# Side-chain swaps in a minibinder against a Microvirus nonstructural protein

The starting design was a helical minibinder of 86 residues, modelled with its second and third helices lying against a Microvirus nonstructural protein, or possibly one domain of it. Every structure here, and every effect on binding, came from computation rather than experiment.

Target sequence: MKCGVFSIYDSAAGVFTAPTIDVTDVSAKRSFSQAVNNAGSVMGFKPSDFSLYRVGFFDVENGSIEPCVPPVQIVSADRCMKVVIDDEV

Starting binder: SRYRRLSKRAFLRVLERLIEELEAVPERTQSEEVALKFARGTFRRVQDADEAERRAWREYFFSIISTEQPEVLGLALELVDEELNN

In silico complex, binder last:
Amino acid sequence: MKCGVFSIYDSAAGVFTAPTIDVTDVSAKRSFSQAVNNAGSVMGFKPSDFSLYRVGFFDVENGSIEPCVPPVQIVSADRCMKVVIDDEV
Amino acid sequence: SRYRRLSKRAFLRVLERLIEELEAVPERTQSEEVALKFARGTFRRVQDADEAERRAWREYFFSIISTEQPEVLGLALELVDEELNN
């Protein structure tokens, strides 16, 4: 089984953060969306500066790592911002 | 932590001094290069930030430095202490 290796790219600083492992792109995107919307997250203040990338795969059976060259952009933080819903209606 | 006592101006001065110290290193390590890029980015973001956003950038900066660039952390904390004893 191959897990994805994911990292958040901070485009204003020009750096990728310490990577994490996740089973699927969908699962990683869900976790990223939750982090973006966490209170006090810098990604909520400057969401266009942050994007989730898959940078590789990790094989849980043999420990091999395969890079994604180039890294595959999954989603930008600005696409993950929650919309304020007017429920007066 | 002591960095949470920094005013906006004090935090900007700490970042500026850290940038100057790192720029003065003739052959920076990869970790020092990343820290320099990160300090420069944080400085730009904080300049026009309101209080809530500034506090978020301060927490982000020190969280990343402590986790990913621990060899730069000592210098950063020394600069914080100097600023607070000013």

On binder helix 2, V34 and F38 rested against the target's V15 and A13, while R45 formed salt bridges with two target aspartates, D10 and D49. On helix 3, E53, A56, W57 and Y60 covered a hydrophobic patch made of the target's V42, F45 and F50. E53 also paired with target K46, and Y60 hydrogen-bonded to target D10. Farther along, binder E68 met the target loop at T17 and A18.

Each mutant was made from the baseline, the best design up to that point, and compared with it. Swaps always refer to the binder.

1. E53W made predicted affinity fall sharply. The glutamate had leaned on target F45 and formed a salt bridge with target K46. Tryptophan touched both residues but could not pair with the lysine's charge. Its bulk, together with the missing charge, may explain the drop.

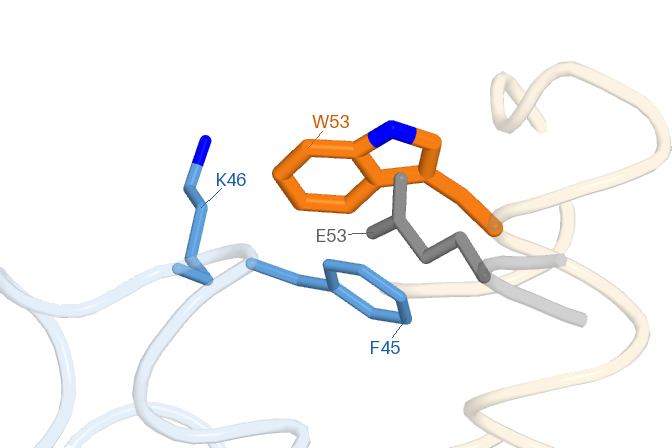
E53W beside target F45 and K46, with the old side chain in gray, the new one in orange and target residues in blue. The close-ups each come from a single predicted structure, whose polar contacts are dashed; some don't hold up in repeat predictions, and the text doesn't count them.

2. E68D scored about level with the baseline. The shorter acid gave up contact with target T17, but still touched target A18 and hydrogen-bonded to its backbone. The extra reach of glutamate apparently mattered little.

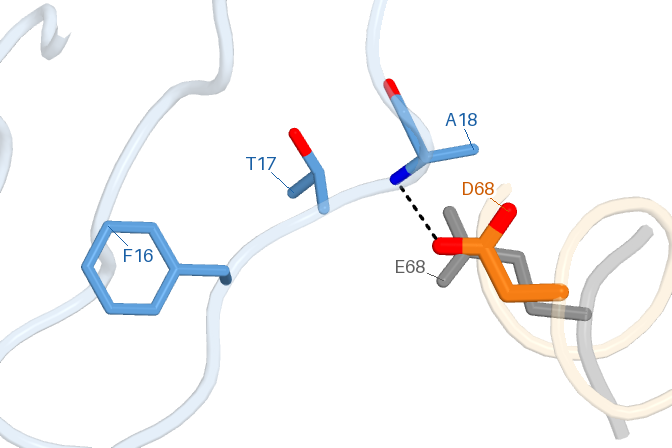
E68D with target F16, T17 and A18.

3. With K37Y, the modelled interaction got much weaker. This helix 2 lysine had only grazed target A13, G14 and V15, and tyrosine grazed A13 alone. Such faint contacts did not explain so large a loss.

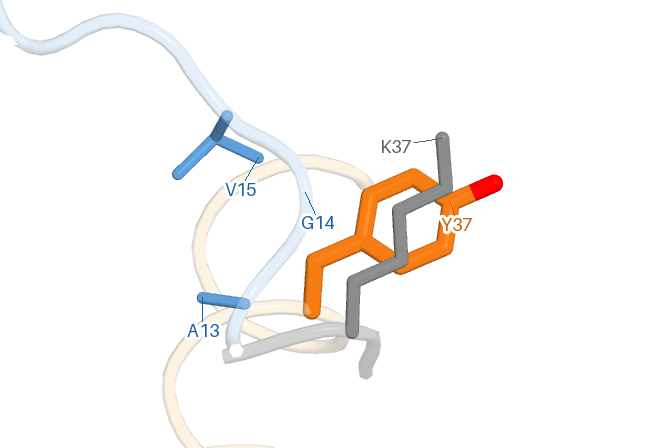
K37Y near target A13, G14 and V15.

4. R45I+E53L scored far below the baseline. Two charged side chains became hydrocarbons, unable to form the salt bridges to target D10, D49 and K46. The mutant could not be placed reliably on the target, so its contacts were unknown, and neither swap could be singled out.

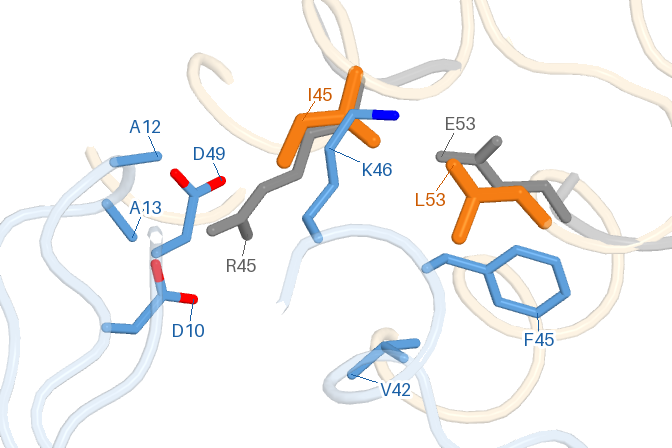
R45I+E53L laid onto the baseline's pose, with target D10, F45, K46 and D49 among the residues drawn.

5. The modelled interface deteriorated badly with R45G+A52G. Glycine at 45 made no lasting contact where arginine had bridged target D10 and D49, while position 52 on helix 3 still only brushed target F45. Elsewhere, binder A56 gained contact with target V42, and binder W57 lost target F50. The missing bridges were a plausible cause, though two glycines could also have loosened the helices.

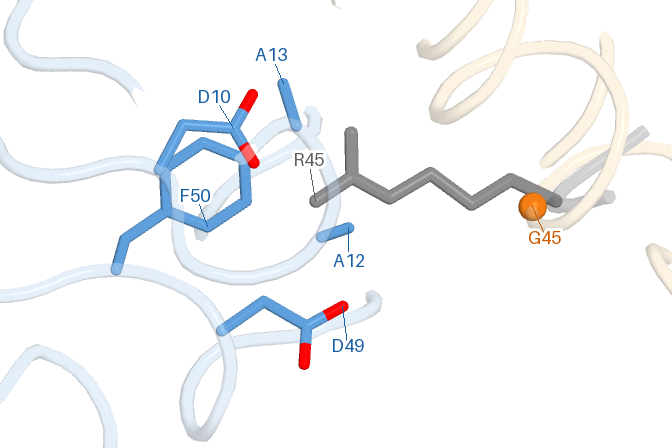
R45G with target D10, A12, A13, D49 and F50.

6. R45M+Y60F was predicted to bind far more weakly. Methionine lacks arginine's charge and phenylalanine lacks tyrosine's hydroxyl, so the pair removed both groups that had bonded to target D10, along with the bridge to target D49. That may have left the acids without partners, but no dependable pose emerged to confirm it.

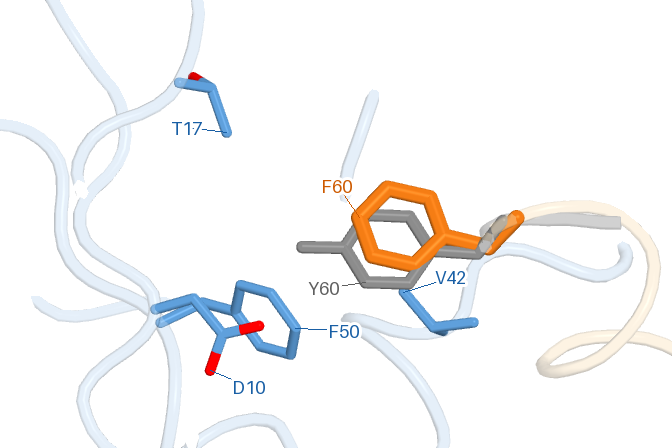
Y60F laid onto the baseline's pose, with target D10, T17, V42 and F50.

7. Predicted affinity fell with A56V. Alanine had touched target F45, and valine reached target G40 and V42 as well. Binder K37 also settled against target A13, but the salt bridge from binder E53 to target K46 disappeared. Despite the added contacts, the branched side chain may have been too bulky to let helix 3 sit comfortably.

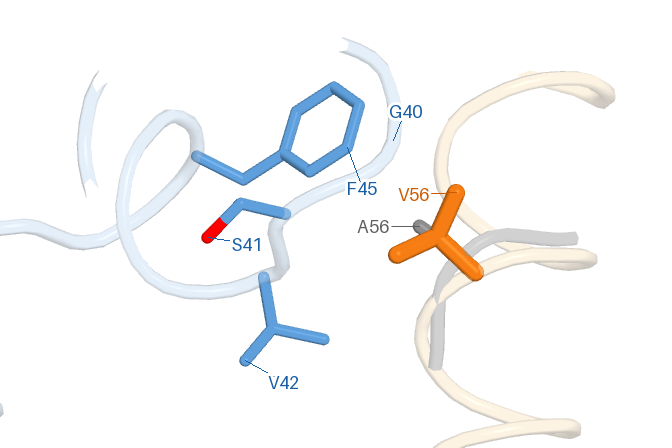
A56V beside target G40, S41, V42 and F45.

8. F38L+E53D scored below the baseline. Leucine only skimmed target D10, A13 and V15, where phenylalanine had pressed against A13. Aspartate stayed on target F45 but no longer paired with target K46, perhaps because it was too short. Either swap could have caused the decline.

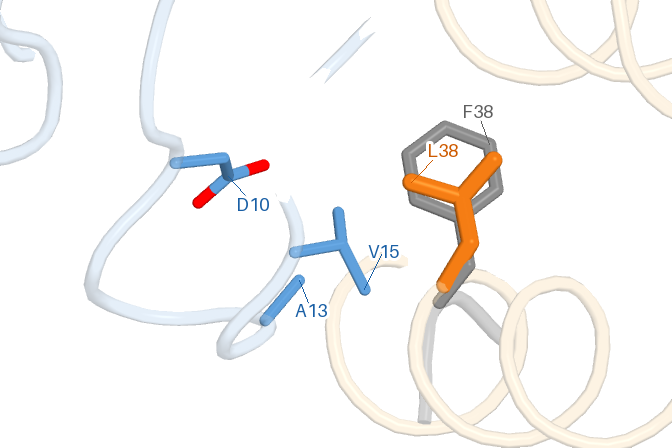
F38L with target D10, A13 and V15.

9. With R54Y+E78R, predicted affinity rose, and this mutant became the baseline. Neither position 54 on helix 3 nor position 78 on helix 4 had a persistent target contact before or after. The contacts did not explain the gain, which came even though binder E53 lost its bridge to target K46.

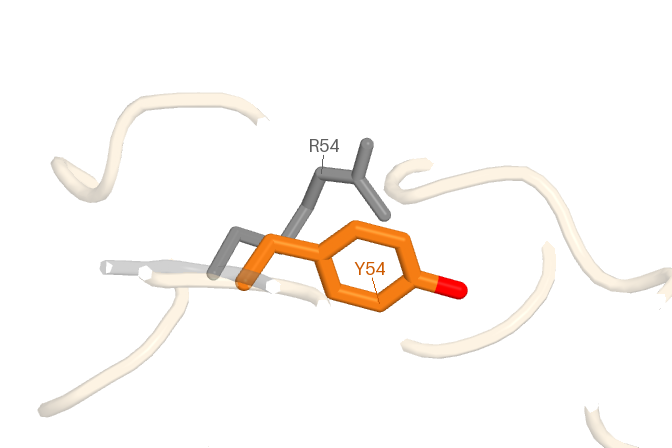
R54Y, with no target residue close enough to draw.

10. G41A improved the modelled interface and was carried forward. Glycine had made no stable contact from this spot on helix 2, whereas alanine's methyl group nestled against the target loop at A12 and A13. It probably filled a small gap, and alanine's preference for helices may have helped too.

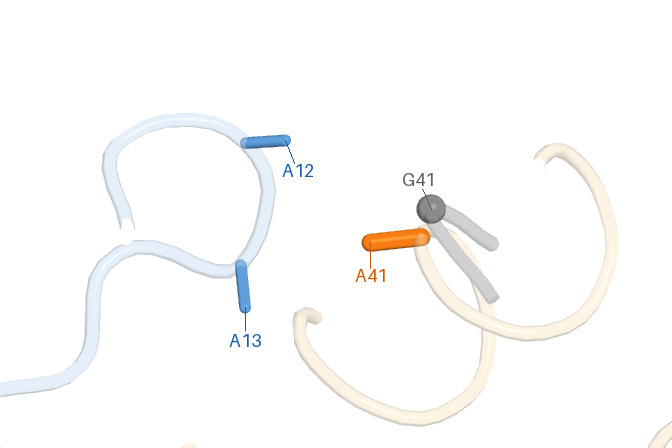
G41A beside target A12 and A13.

11. The modelled interaction became much weaker with R45Y+I64V. In the baseline, R45 had bridged target D10 and D49, and I64 on helix 3 had rested on target T17. The mutant's placement was too uncertain to read contacts from. The result fitted a need for positive charge at 45, although a second swap again clouded the comparison.

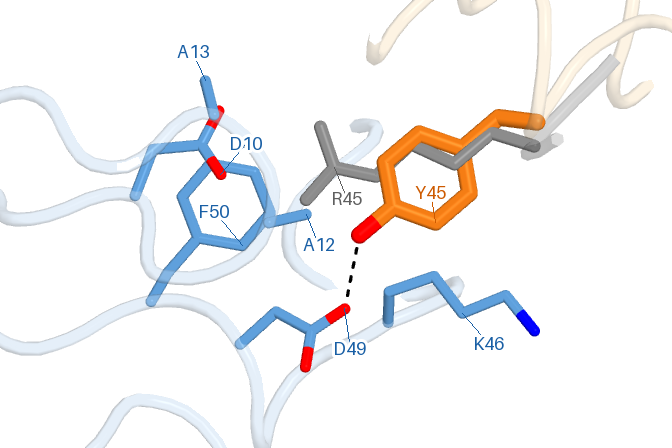
R45Y with target D10, A12, A13, K46, D49 and F50.

12. E68R left predicted affinity essentially unchanged and was not kept. Arginine still touched target T17, but hydrogen-bonded to the target backbone at F16 and T17 instead of A18. Binder W57 also picked up target F45. Backbone offers both donors and acceptors, which may be why either charge was tolerated.

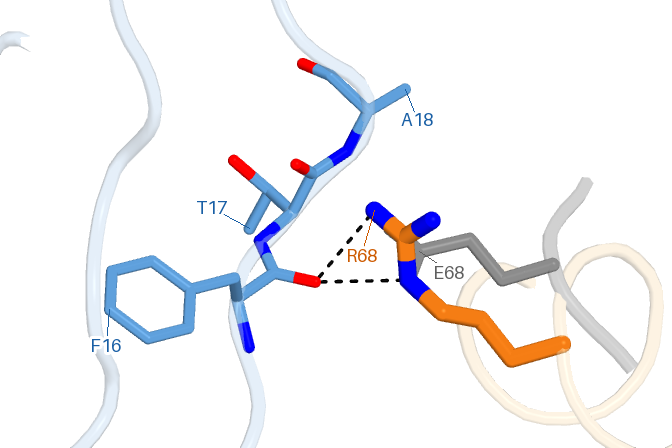
E68R with target F16, T17 and A18.

13. R78E scored about the same as the baseline, so R78 stayed. Neither side chain held a contact with the target. Because this swap undid half of mutant 9 at no clear cost, it suggested that R54Y had supplied that gain, perhaps through an effect within the binder.

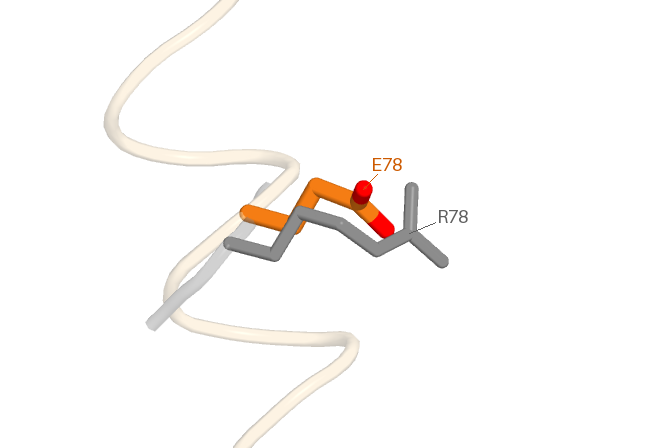
R78E, with no target residue near enough to show.

14. F38R was predicted to bind more tightly and became the new baseline. The contact at position 38 moved from target A13 to V15, and binder K37 made the same move. Binder R44 gained a hydrogen bond to the backbone of target A12, and binder E53 regained its bridge to target K46. In exchange, binder A41 lost target A12, and binder Y60 lost its hydrogen bond to target D10. The benefit seemed to come from resettling the interface, since the new arginine formed no salt bridge itself.

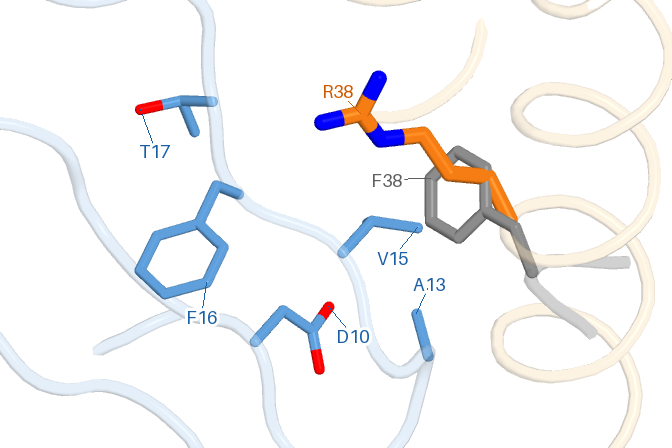
F38R with target D10, A13, V15, F16 and T17.

15. Predicted affinity fell with R45K. Arginine had bridged target D10 and D49 while lying against target F50. Lysine kept only the D49 bridge and leaned on target K46. Charge alone therefore seemed insufficient: arginine's broad guanidinium group can probably span two carboxylates better than lysine's single amine.

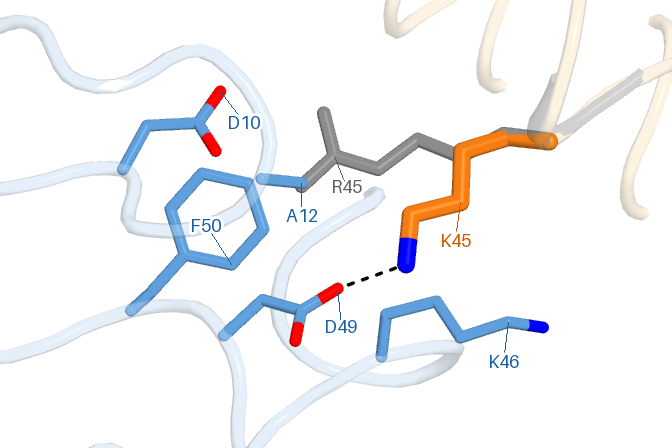
R45K with target D10, A12, K46, D49 and F50.

16. Y60W made no appreciable difference to the modelled interaction, and the baseline stood. Both rings lay against target V42. Binder R38 gained a hydrogen bond to the backbone of target F16, and binder A41 recovered target A12, without a net benefit. Either aromatic side chain appeared to serve.

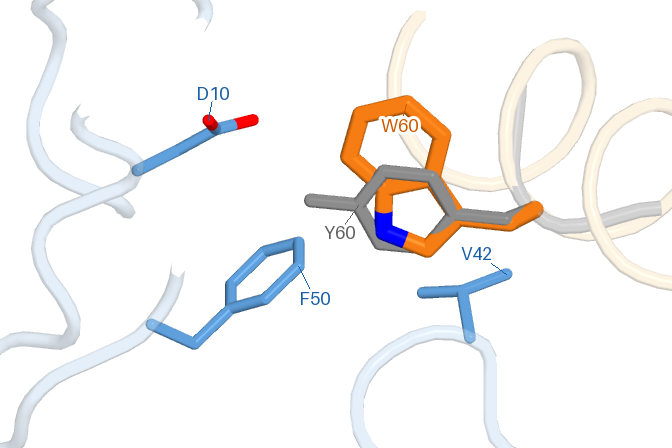
Y60W beside target D10, V42 and F50.

17. A52M scored on a par with the baseline and was not adopted. Methionine made full contact with target F45, which alanine had only brushed. Binder E53 and A56 already touched that ring, so more coverage may have had little to add.

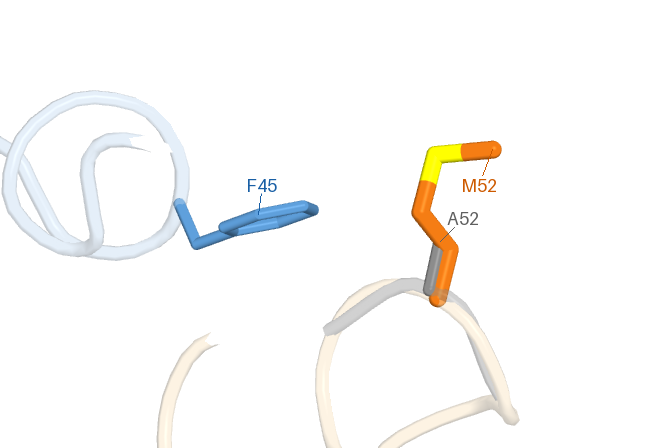
A52M beside target F45.

18. The modelled interface deteriorated with E53I+I64Q. Isoleucine at 53 kept the contact with target F45 but lost the bridge to target K46, while position 64 scarcely reached target T17 before or after. The lost charge pair was the more visible change, but the two effects could not be separated.

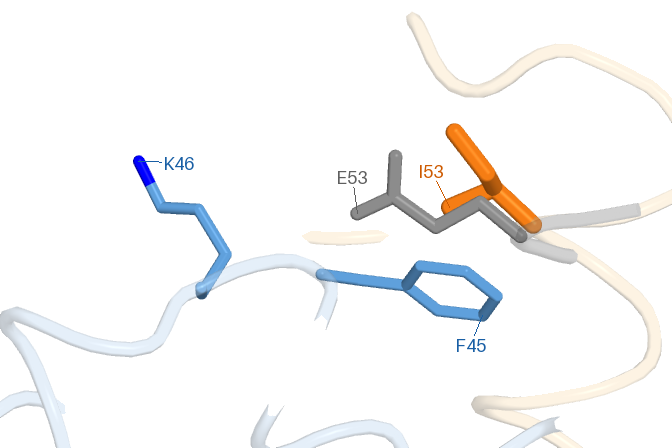
E53I with target F45 and K46.

19. R44L+Y60E was predicted to bind more weakly. Leucine lost the hydrogen bond from helix 2 to the backbone of target A12. Glutamate still touched target V42, while binder E68 slipped off target T17. The missing bond could have been responsible, as could placing an acid by a hydrophobic patch and near target D10.

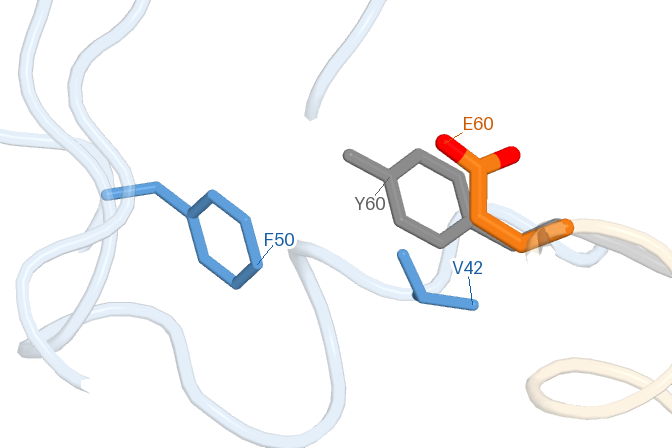
Y60E beside target V42 and F50.

The best design overall was mutant 14, which carried F38R+G41A+R54Y+E78R. It scored far above the starting design, and its interface was predicted with confidence.

Final binder: SRYRRLSKRAFLRVLERLIEELEAVPERTQSEEVALKRARATFRRVQDADEAEYRAWREYFFSIISTEQPEVLGLALRLVDEELNN

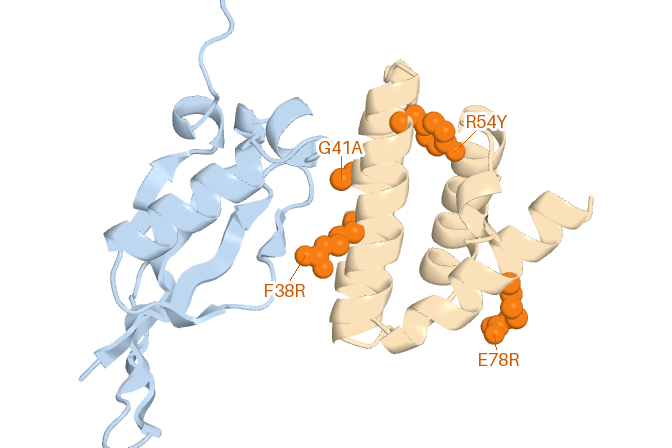
The whole final complex, with the target in pale blue, the binder in pale orange and the side chains that differ from the start as orange spheres.

Taken together, the predictions favored a binder with arginine at 45, facing the target's D10 and D49. Every mutant that replaced it scored lower, including the single swap to lysine. On helix 3, they favored glutamate at 53 beside target F45 and K46, a small alanine at 56, and tyrosine or tryptophan at 60 against target V42. Binder W57 covered target V42, K46 and F50, though it was never swapped. On helix 2, the preferred residues were alanine at 41 against target A13 and arginine at 38, which joined binder V34 and K37 around target V15, while binder R44 bonded to the backbone of target A12. Tyrosine at 54 probably helped without touching the target.

Binder positions 52, 68 and 78 tolerated the single swaps tried. The predictions argued against tyrosine at 37, valine at 56 and tryptophan at 53, and, less directly, against shorter or aliphatic residues at 53 and the R44L+Y60E pair. Extra contacts alone were a poor guide, since several mutants gained them with no rise in predicted affinity.